# A nanobody against a DUF952 protein, change by change

Consider an aspartate on a beta strand, the only acidic side chain that the strands bring to this binding site. Its neighbours are largely hydrophobic, and the first residue of the chain lies close by. It belongs to our target, a DUF952 domain-containing protein from Micromonosporaceae.

The target: MLIYKILLPAEWAEFESAGRFDGSPFDHSSGFIHCSSRAQVGATALRFFAQEPALVVVALDAGLLGAAVRWEDTSDGGSFPHVYSALPRDAVVAVHHVPGASSVDDVLGRG

The starting nanobody: DVQLQASGGGSVQAGGSLRLSCVASQNISEFELLGWYRQVPGSQRERVALIVDDQIQYAGSVEGRFTISRDNAKNSIYLQMNNLKPEDSAVYYCRAVNKGTYWGQGTQVTVSS

Structure prediction before any mutation:
């Protein structure tokens, strides 16, 4: 199964350079890295990243992440994939450069 | 249940070419990842070439020499391997991912110097 992480371009640059992603400030405050399913990622981008002129959306191999991935209910009643470890570069199976939150679903195509 | 049938392996001399094929038992447009991995004895399977959300990625060691493609009408993915080197010798596995992950049975590629 694939899961998706929305990154700022500077976060992707750091992730690619370091070979791992330790989380955004929001991820650190939560205690896990916030990810989305393909069905959730577009709405998540619009909800939290509407003001960003560009995003990087990465597709991750959840099988490689293993037990670090937990599907947990949120206050909104949906189940979201939370990652309780850093993301290794090797888990990234696609990188999408997106010109803003409203373009995420078009750029990724139908899932 | 999804079944993947890999074929097209064989023995070639260095500099030669091979084309691998993988036929799926269902419509390949339903998978979010399609691709090829390879494994030498005693090592883990490594990524070779992937199609994810219509984006193609290659391992650095094969970029410029290998080309992944798909044919939705034939439920097939392909790996065209050109300018083969002895280090390309491995069992090649096709992979498909949706809610589950599925592997082909593997096809042996042997490149002699």
């Amino acid at each position: 199964m694939l899961i998706y992480k929305i990154l700022l371009p500077a976060e992707w640059a750091e992730f690619e350079s370091a070979g791992r992603f330790d989380g955004s400030p929001f991820d650190h405050s939560s205690g896990f890295i916030h990810c989305s399913s393909r069905a959730q990622v577009g709405a998540t981008a619009l909800r939290f990243f509407a003001q960003e002129p560009a995003l990087v959306v990465v597709a991750l191999d959840a099988g490689l992440l293993g037990a670090a991935v937990r599907w947990e209910d949120t206050s909104d009643g949906g189940s979201f994939p939370h990652v309780y470890s850093a993301l290794p570069r090797d888990a990234v199976v696609a990188v999408h450069h997106v010109p803003g939150a409203s373009s995420v679903d078009d750029v990724l195509g139908r899932g | 249940d999804v079944q993947l049938q890999a074929s097209g392996g064989g023995s070639v001399q260095a500099g030669g070419s091979l084309r691998l094929s993988c036929v799926a038992s269902q419509n390949i447009s339903e998978f979010e990842l399609l691709g090829w991995y390879r494994q030498v004895p005693g090592s883990q399977r490594e990524r070779v070439a992937l199609i994810v959300d219509d984006q193609i990625q290659y391992a650095g060691s094969v970029e410029g020499r290998f080309t992944i493609s798909r044919d939705n009408a034939k439920n097939s993915i392909y790996l065209q391997m050109n300018n083969l080197k002895p280090e390309d010798s491995a069992v090649y596995y096709c992979r498909a991912v949706n809610k589950g992950t599925y592997w082909g049975q593997g096809t042996q590629v042997t490149v002699s110097s």

Every structure here, and every effect on binding, was predicted by computer rather than measured. Numbering is sequential along each chain, not by an antibody scheme.

At the start, the nanobody's CDR1 lay against target L2, and its CDR2 covered target Y4, V93, A94 and H96. CDR3 reached target M1 and that aspartate, D61. Each variant was built on the best design so far, the template, and compared with it.

## 1. R95G

R95G, in CDR3, was predicted to be harmful. The arginine had formed a salt bridge with target D61, and with glycine the nanobody could no longer be placed reliably. Glycine offers neither charge nor reach, so the lost bridge is a likely cause, though added backbone flexibility may also have mattered.

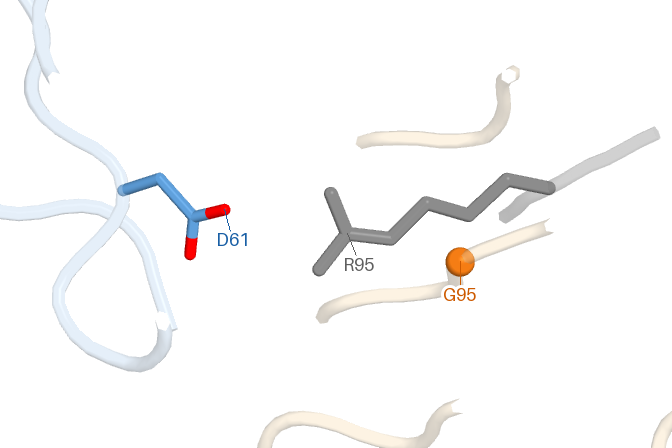
R95G near target D61, with the old side chain gray, the new one orange and target residues blue. In every panel, a dashed line is a polar contact in that particular model; some don't hold up in repeat predictions, and the text doesn't count them.

## 2. V52I, R95G and N98T

Combining V52I in CDR2 with R95G and N98T in CDR3 was also predicted to be harmful. Binder V52 had rested on target V93 and A94, while N98 only grazed target M1. No dependable pose emerged, but R95G had done that alone, so we learned little about its companions.

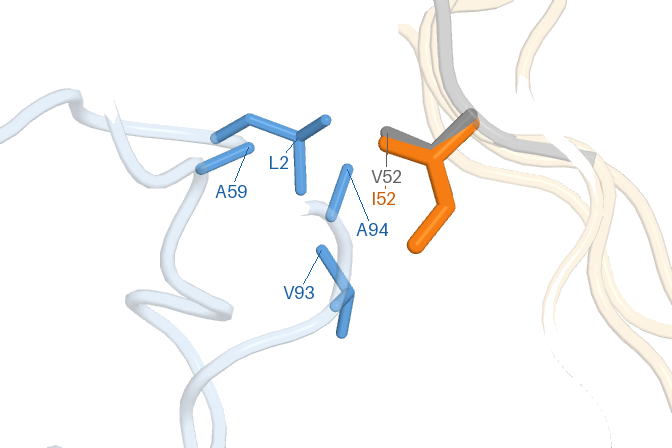
V52I, laid onto the template's pose, with target L2, A59, V93 and A94.

## 3. E32Q and Q57V

E32Q in CDR1 and Q57V in CDR2 were together predicted to be very helpful. Glutamine 32 stayed against target L2 but traded a hydrogen bond to that residue's backbone for one to target Y4. Valine 57 gave up the glutamine's bond to the backbone of target V93 and only brushed the strand.

Elsewhere, binder L50 left target V93, while framework R47 settled against it and hydrogen-bonded to the backbone of target D90. Perhaps the shorter residue 57 made room for R47, but neither change was tested alone. This variant became the template.

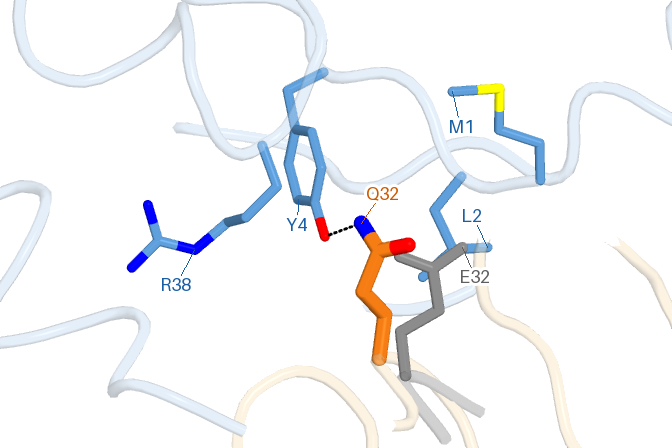
E32Q among target M1, L2, Y4 and R38.

## 4. L33I

The prediction for L33I, in CDR1, was very harmful. Leucine had nestled against target L2 and V93, and its isomer left the complex without a trustworthy pose. Isoleucine is similarly hydrophobic but branches next to the backbone, which suggests that this patch demands a particular shape.

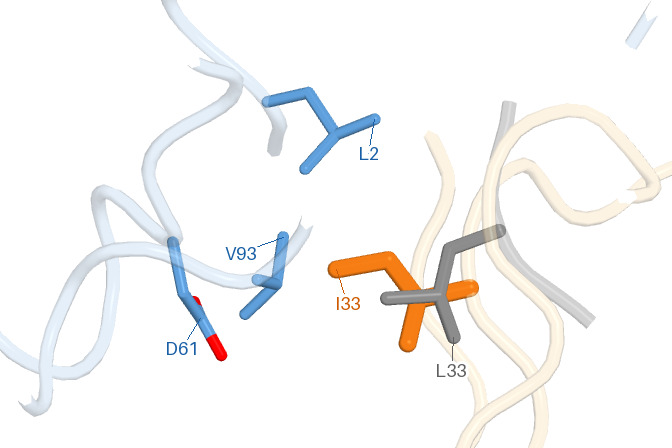
L33I with target L2, D61 and V93.

## 5. Q32E, D54N and N98T

Q32E, D54N and N98T, one change in each CDR, were predicted to be helpful. The restored glutamate kept touching target L2 but lost the bond to Y4. Binder residue 54, previously skimming target G109 and R110, now lay against L108 with a backbone-to-backbone hydrogen bond. Residue 98 remained marginal.

Binder D53 also gained a salt bridge with target R38, while binder Q55 lost its bond to target H96. A better-seated CDR2 could explain the gain, though credit cannot be divided. All three changes entered the template.

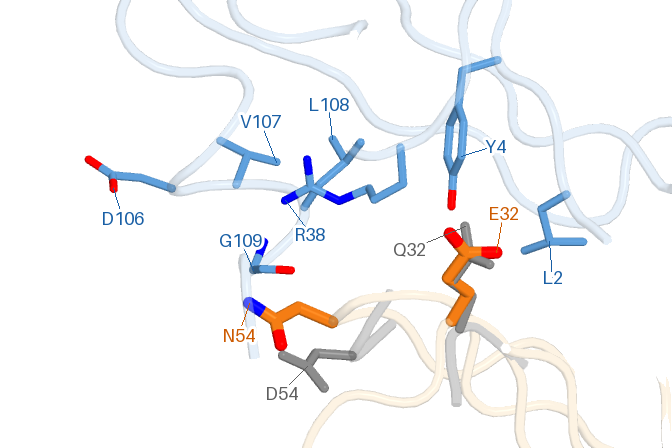
Q32E and D54N, with target L2, Y4, R38 and D106 through G109.

## 6. V97S

In CDR3, V97S was predicted to be harmful. Valine had leaned on target M1 and L2, whereas serine hardly reached M1. The smaller side chain presumably gave up that packing without gaining anything in exchange.

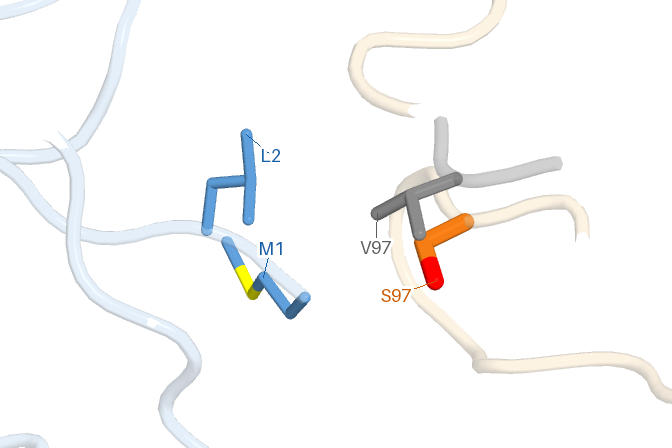
V97S beside target M1 and L2.

## 7. E32Y, R95N and T101L

A very harmful effect was predicted for E32Y with R95N and T101L. The template had binder E32 against target L2, R95 paired with target D61, and T101 at the fringe of target M1. The variant's placement was uncertain. Asparagine cannot form the salt bridge, and tyrosine may have crowded its spot, but the effects could not be separated.

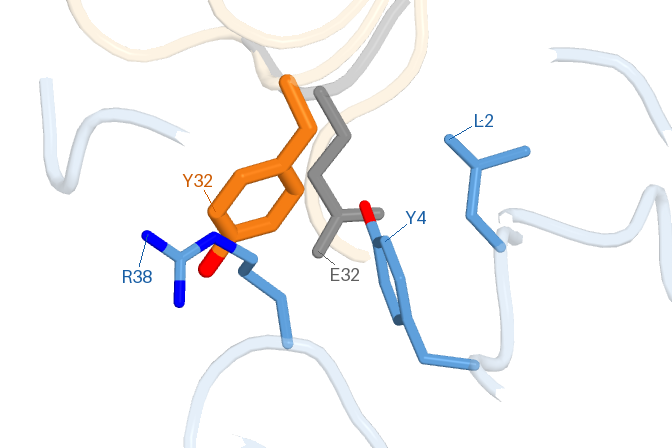
E32Y, laid onto the template's pose, with target L2, Y4 and R38.

## 8. S29N and N54G

S29N in CDR1 with N54G in CDR2 was predicted to be very harmful. Residue 29 had no lasting contact before or after, but glycine 54 lost the packing and backbone bond to target L108.

The pose shifted. Binder T98 gained a backbone bond with target M1, while R47 let go of target D90 and V93, and D53 of target R38. A looser CDR2 is a plausible cause, although N54G was not isolated.

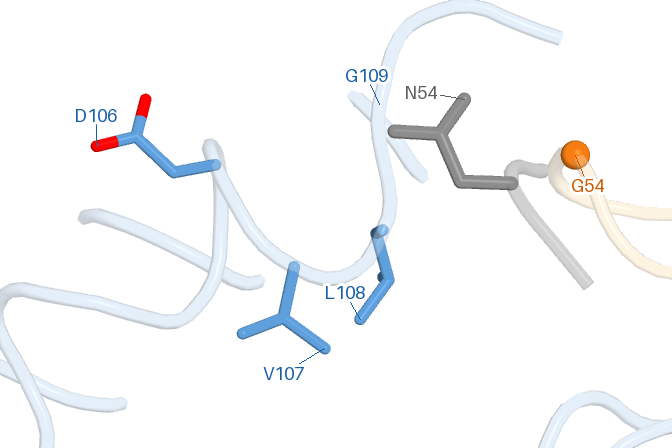
N54G near target D106, V107, L108 and G109.

## 9. L33V and D53I

Pairing L33V with D53I was predicted to be very harmful, and no convincing complex formed. Valine put an early branch where leucine had met target L2 and V93. Isoleucine could supply neither the aspartate's hydrogen bonds to target Y4 and H96 nor its salt bridge with R38. Either change might have been enough.

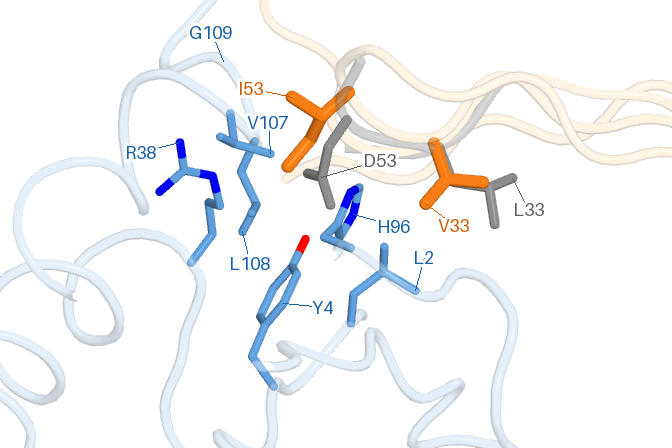
D53I and L33V, laid onto the template's pose, with target residues including L2, Y4, R38 and H96.

## 10. G100N

G100N, in CDR3, was predicted to be harmless, with no real gain either. Neither residue made steady contact with the target, which probably explains the indifference. The template kept its glycine.

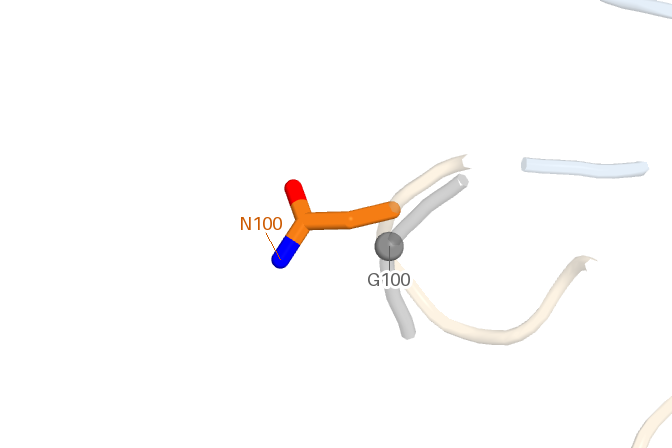
G100N, with no target residue close enough to be drawn.

## 11. V97D

For V97D, the prediction was helpful. Aspartate stayed against target M1 and added a hydrogen bond to its backbone, though the valine's packing with target L2 was lost. Unlike serine, it apparently had the reach and geometry to engage the start of the target chain. The template now carried D97.

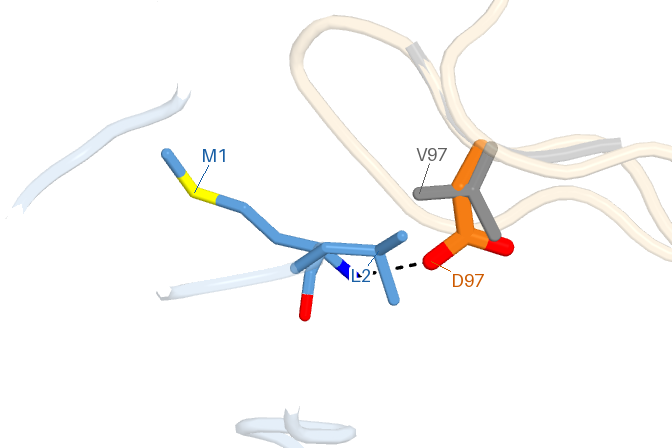
V97D beside target M1 and L2.

## 12. V52I and D97L

V52I together with D97L was predicted to be very harmful, leaving the binding mode unresolved. Leucine's side chain cannot make the aspartate's bond to target M1, and isoleucine added bulk where valine had fitted against target V93 and A94. Once again V52I had company, so its own cost stayed unknown.

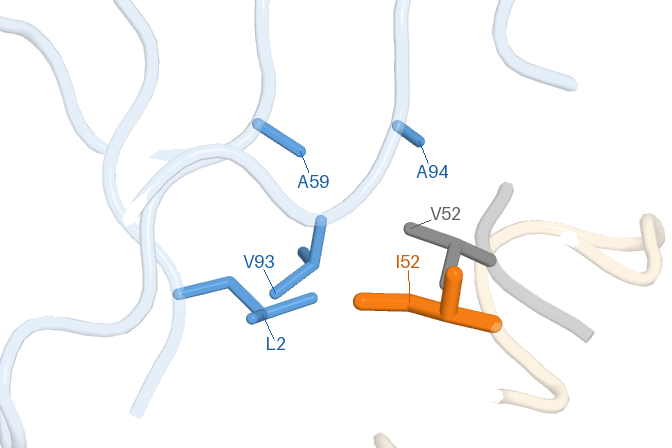
V52I with target L2, A59, V93 and A94.

## 13. E30D

Shortening a CDR1 side chain with E30D was predicted to be harmless. Glutamate had just brushed target R110 and G111, and aspartate rested against G111. With the charge preserved and little contact at stake, the two came out about level, and E30 stayed.

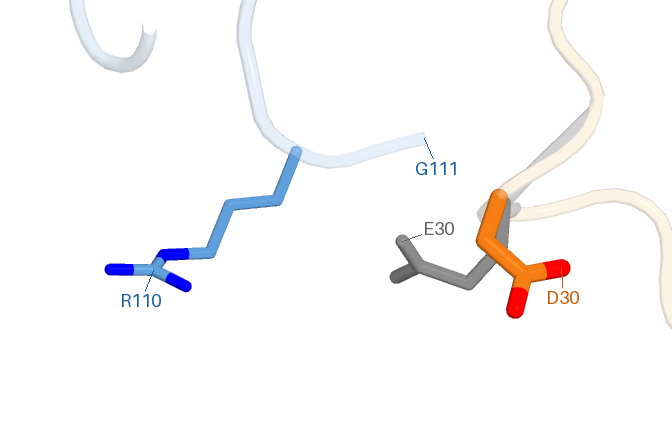
E30D near target R110 and G111.

## 14. F31L

Next door, F31L was predicted to be harmful. Phenylalanine had only a faint contact with target G111, and leucine had nothing steady. So small a loss hardly explains the result; the ring may instead have supported the shape of CDR1.

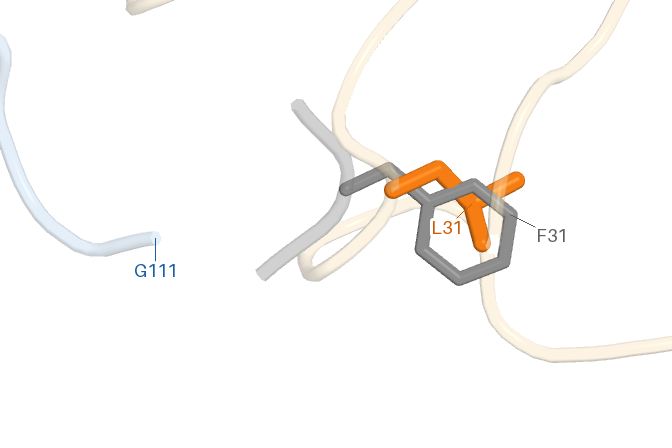
F31L near target G111.

## 15. D53R

Reversing a charge with D53R was predicted to be very harmful. Aspartate had sat among target Y4, H96 and L108, hydrogen-bonding to Y4 and H96 and pairing with R38. With arginine, no reliable pose was found. A long, positive side chain was probably too large here and too close to target R38.

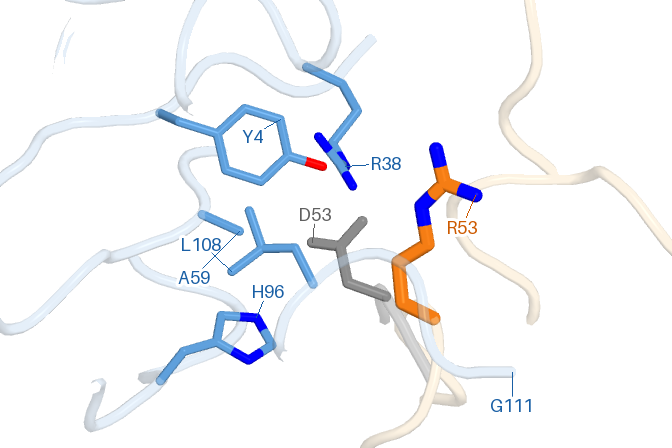
D53R among target Y4, R38, H96 and L108.

## 16. E30Y, V52S and R95M

E30Y, V52S and R95M were jointly predicted to be very harmful, and the nanobody had no well-defined position. Binder E30 had been peripheral, but serine offered less hydrophobic surface to target V93 and A94, and methionine had no charge for target D61. The blame could not be pinned on one change.

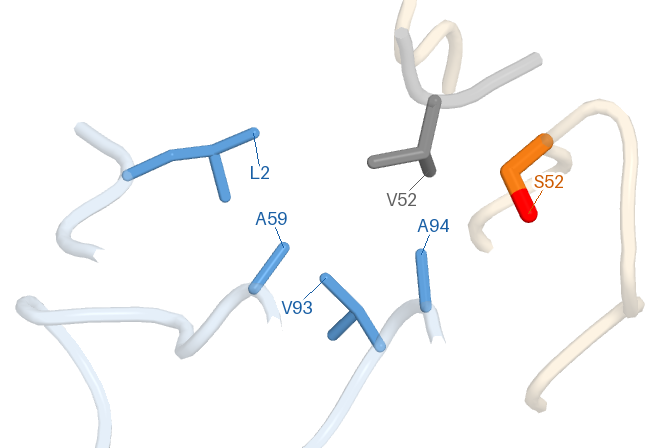
V52S with target L2, A59, V93 and A94.

## 17. E32D, L50M and V52L

The set E32D, L50M and V52L was predicted to be very harmful. Binder E32 had lain against target L2 and R38, while the shorter aspartate scarcely reached L2. Methionine 50 touched target V93 as leucine had, and leucine 52 added target L2 to V93 and A94.

Binder D53, however, lost its salt bridge with target R38. Extra bulk at 52 may have displaced the loop, or the retreat at 32 may have mattered more.

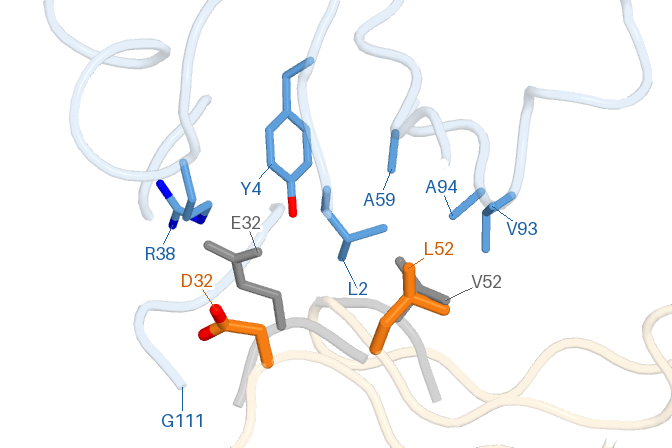
V52L and E32D, with target residues including L2, R38, V93 and A94.

## 18. S29D and D53N

S29D with D53N was predicted to be helpful. Residue 29 remained at the edge, glancing target R110 instead of G111. Asparagine 53 kept the hydrogen bond to target Y4 and the packing with Y4 and L108, but gave up H96 and the salt bridge with R38.

Meanwhile, binder E32 gained packing and a hydrogen bond with target Y4, and binder D97 came against target L2. Removing a negative charge may have let E32 move in, though S29D could also have contributed. Both changes joined the template.

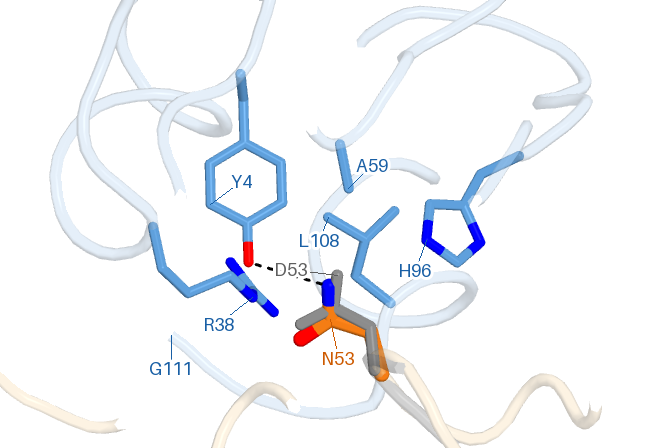
D53N among target Y4, R38, H96 and L108.

## 19. E30D, N54E and R95K

The predicted effect of E30D, N54E and R95K was very harmful. In this template, binder E30 formed a salt bridge with target R110, which the shorter aspartate lost. Glutamate 54 lay against target G109, where asparagine had only skirted L108 and G109. Lysine 95 kept the bridge to target D61.

The once harmless E30D may have become costly now that the glutamate had a partner, but the other changes could equally be responsible.

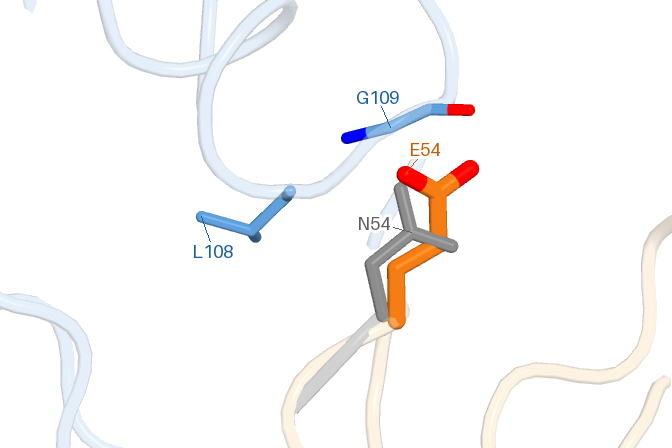
N54E beside target L108 and G109.

## What this target wants

The best design was variant 18, which differed from the start by S29D, D53N, D54N, Q57V, V97D and N98T. It was predicted to bind far better than the starting nanobody, with a confidently modelled interface.

Its sequence: DVQLQASGGGSVQAGGSLRLSCVASQNIDEFELLGWYRQVPGSQRERVALIVNNQIVYAGSVEGRFTISRDNAKNSIYLQMNNLKPEDSAVYYCRADTKGTYWGQGTQVTVSS

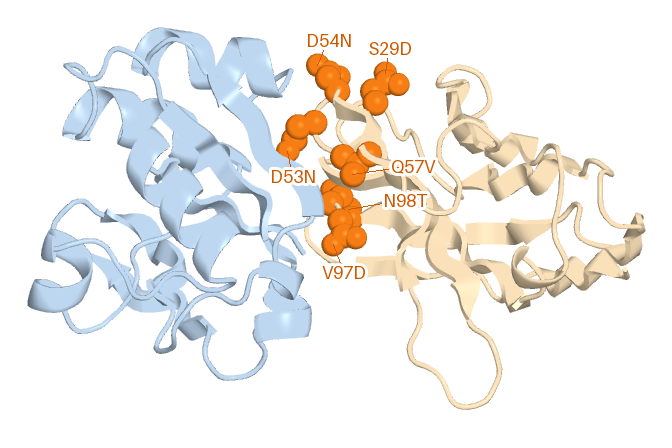
The final complex, target pale blue and binder pale orange, with side chains that differ from the start as orange spheres.

The predictions favored a closely fitted hydrophobic centre, with binder L33 and V52 over target L2, V93 and A94. Leucine's shape appeared to matter at 33. Valine was the safest choice at 52, although its alternatives were never tried alone.

Around that centre, they favored polar side chains of the right length. Binder R95 paired with target D61, E30 with R110, and E32 hydrogen-bonded to Y4. Position 53 suited a compact polar residue that could also bond to target Y4, with no salt bridge required. Binder D97 and T101 held the backbone of target M1, R47 the backbone of D90 and V92, and Q55 reached V95 and H96. The better designs also carried valine at 57 and asparagine at 54, each introduced alongside other changes.

The clearest things to avoid, by these predictions, were isoleucine at 33, arginine at 53, glycine at 95, serine at 97 and leucine in place of F31. With less certainty, they also argued against glycine at 54 and against shortening the glutamates that reached the target.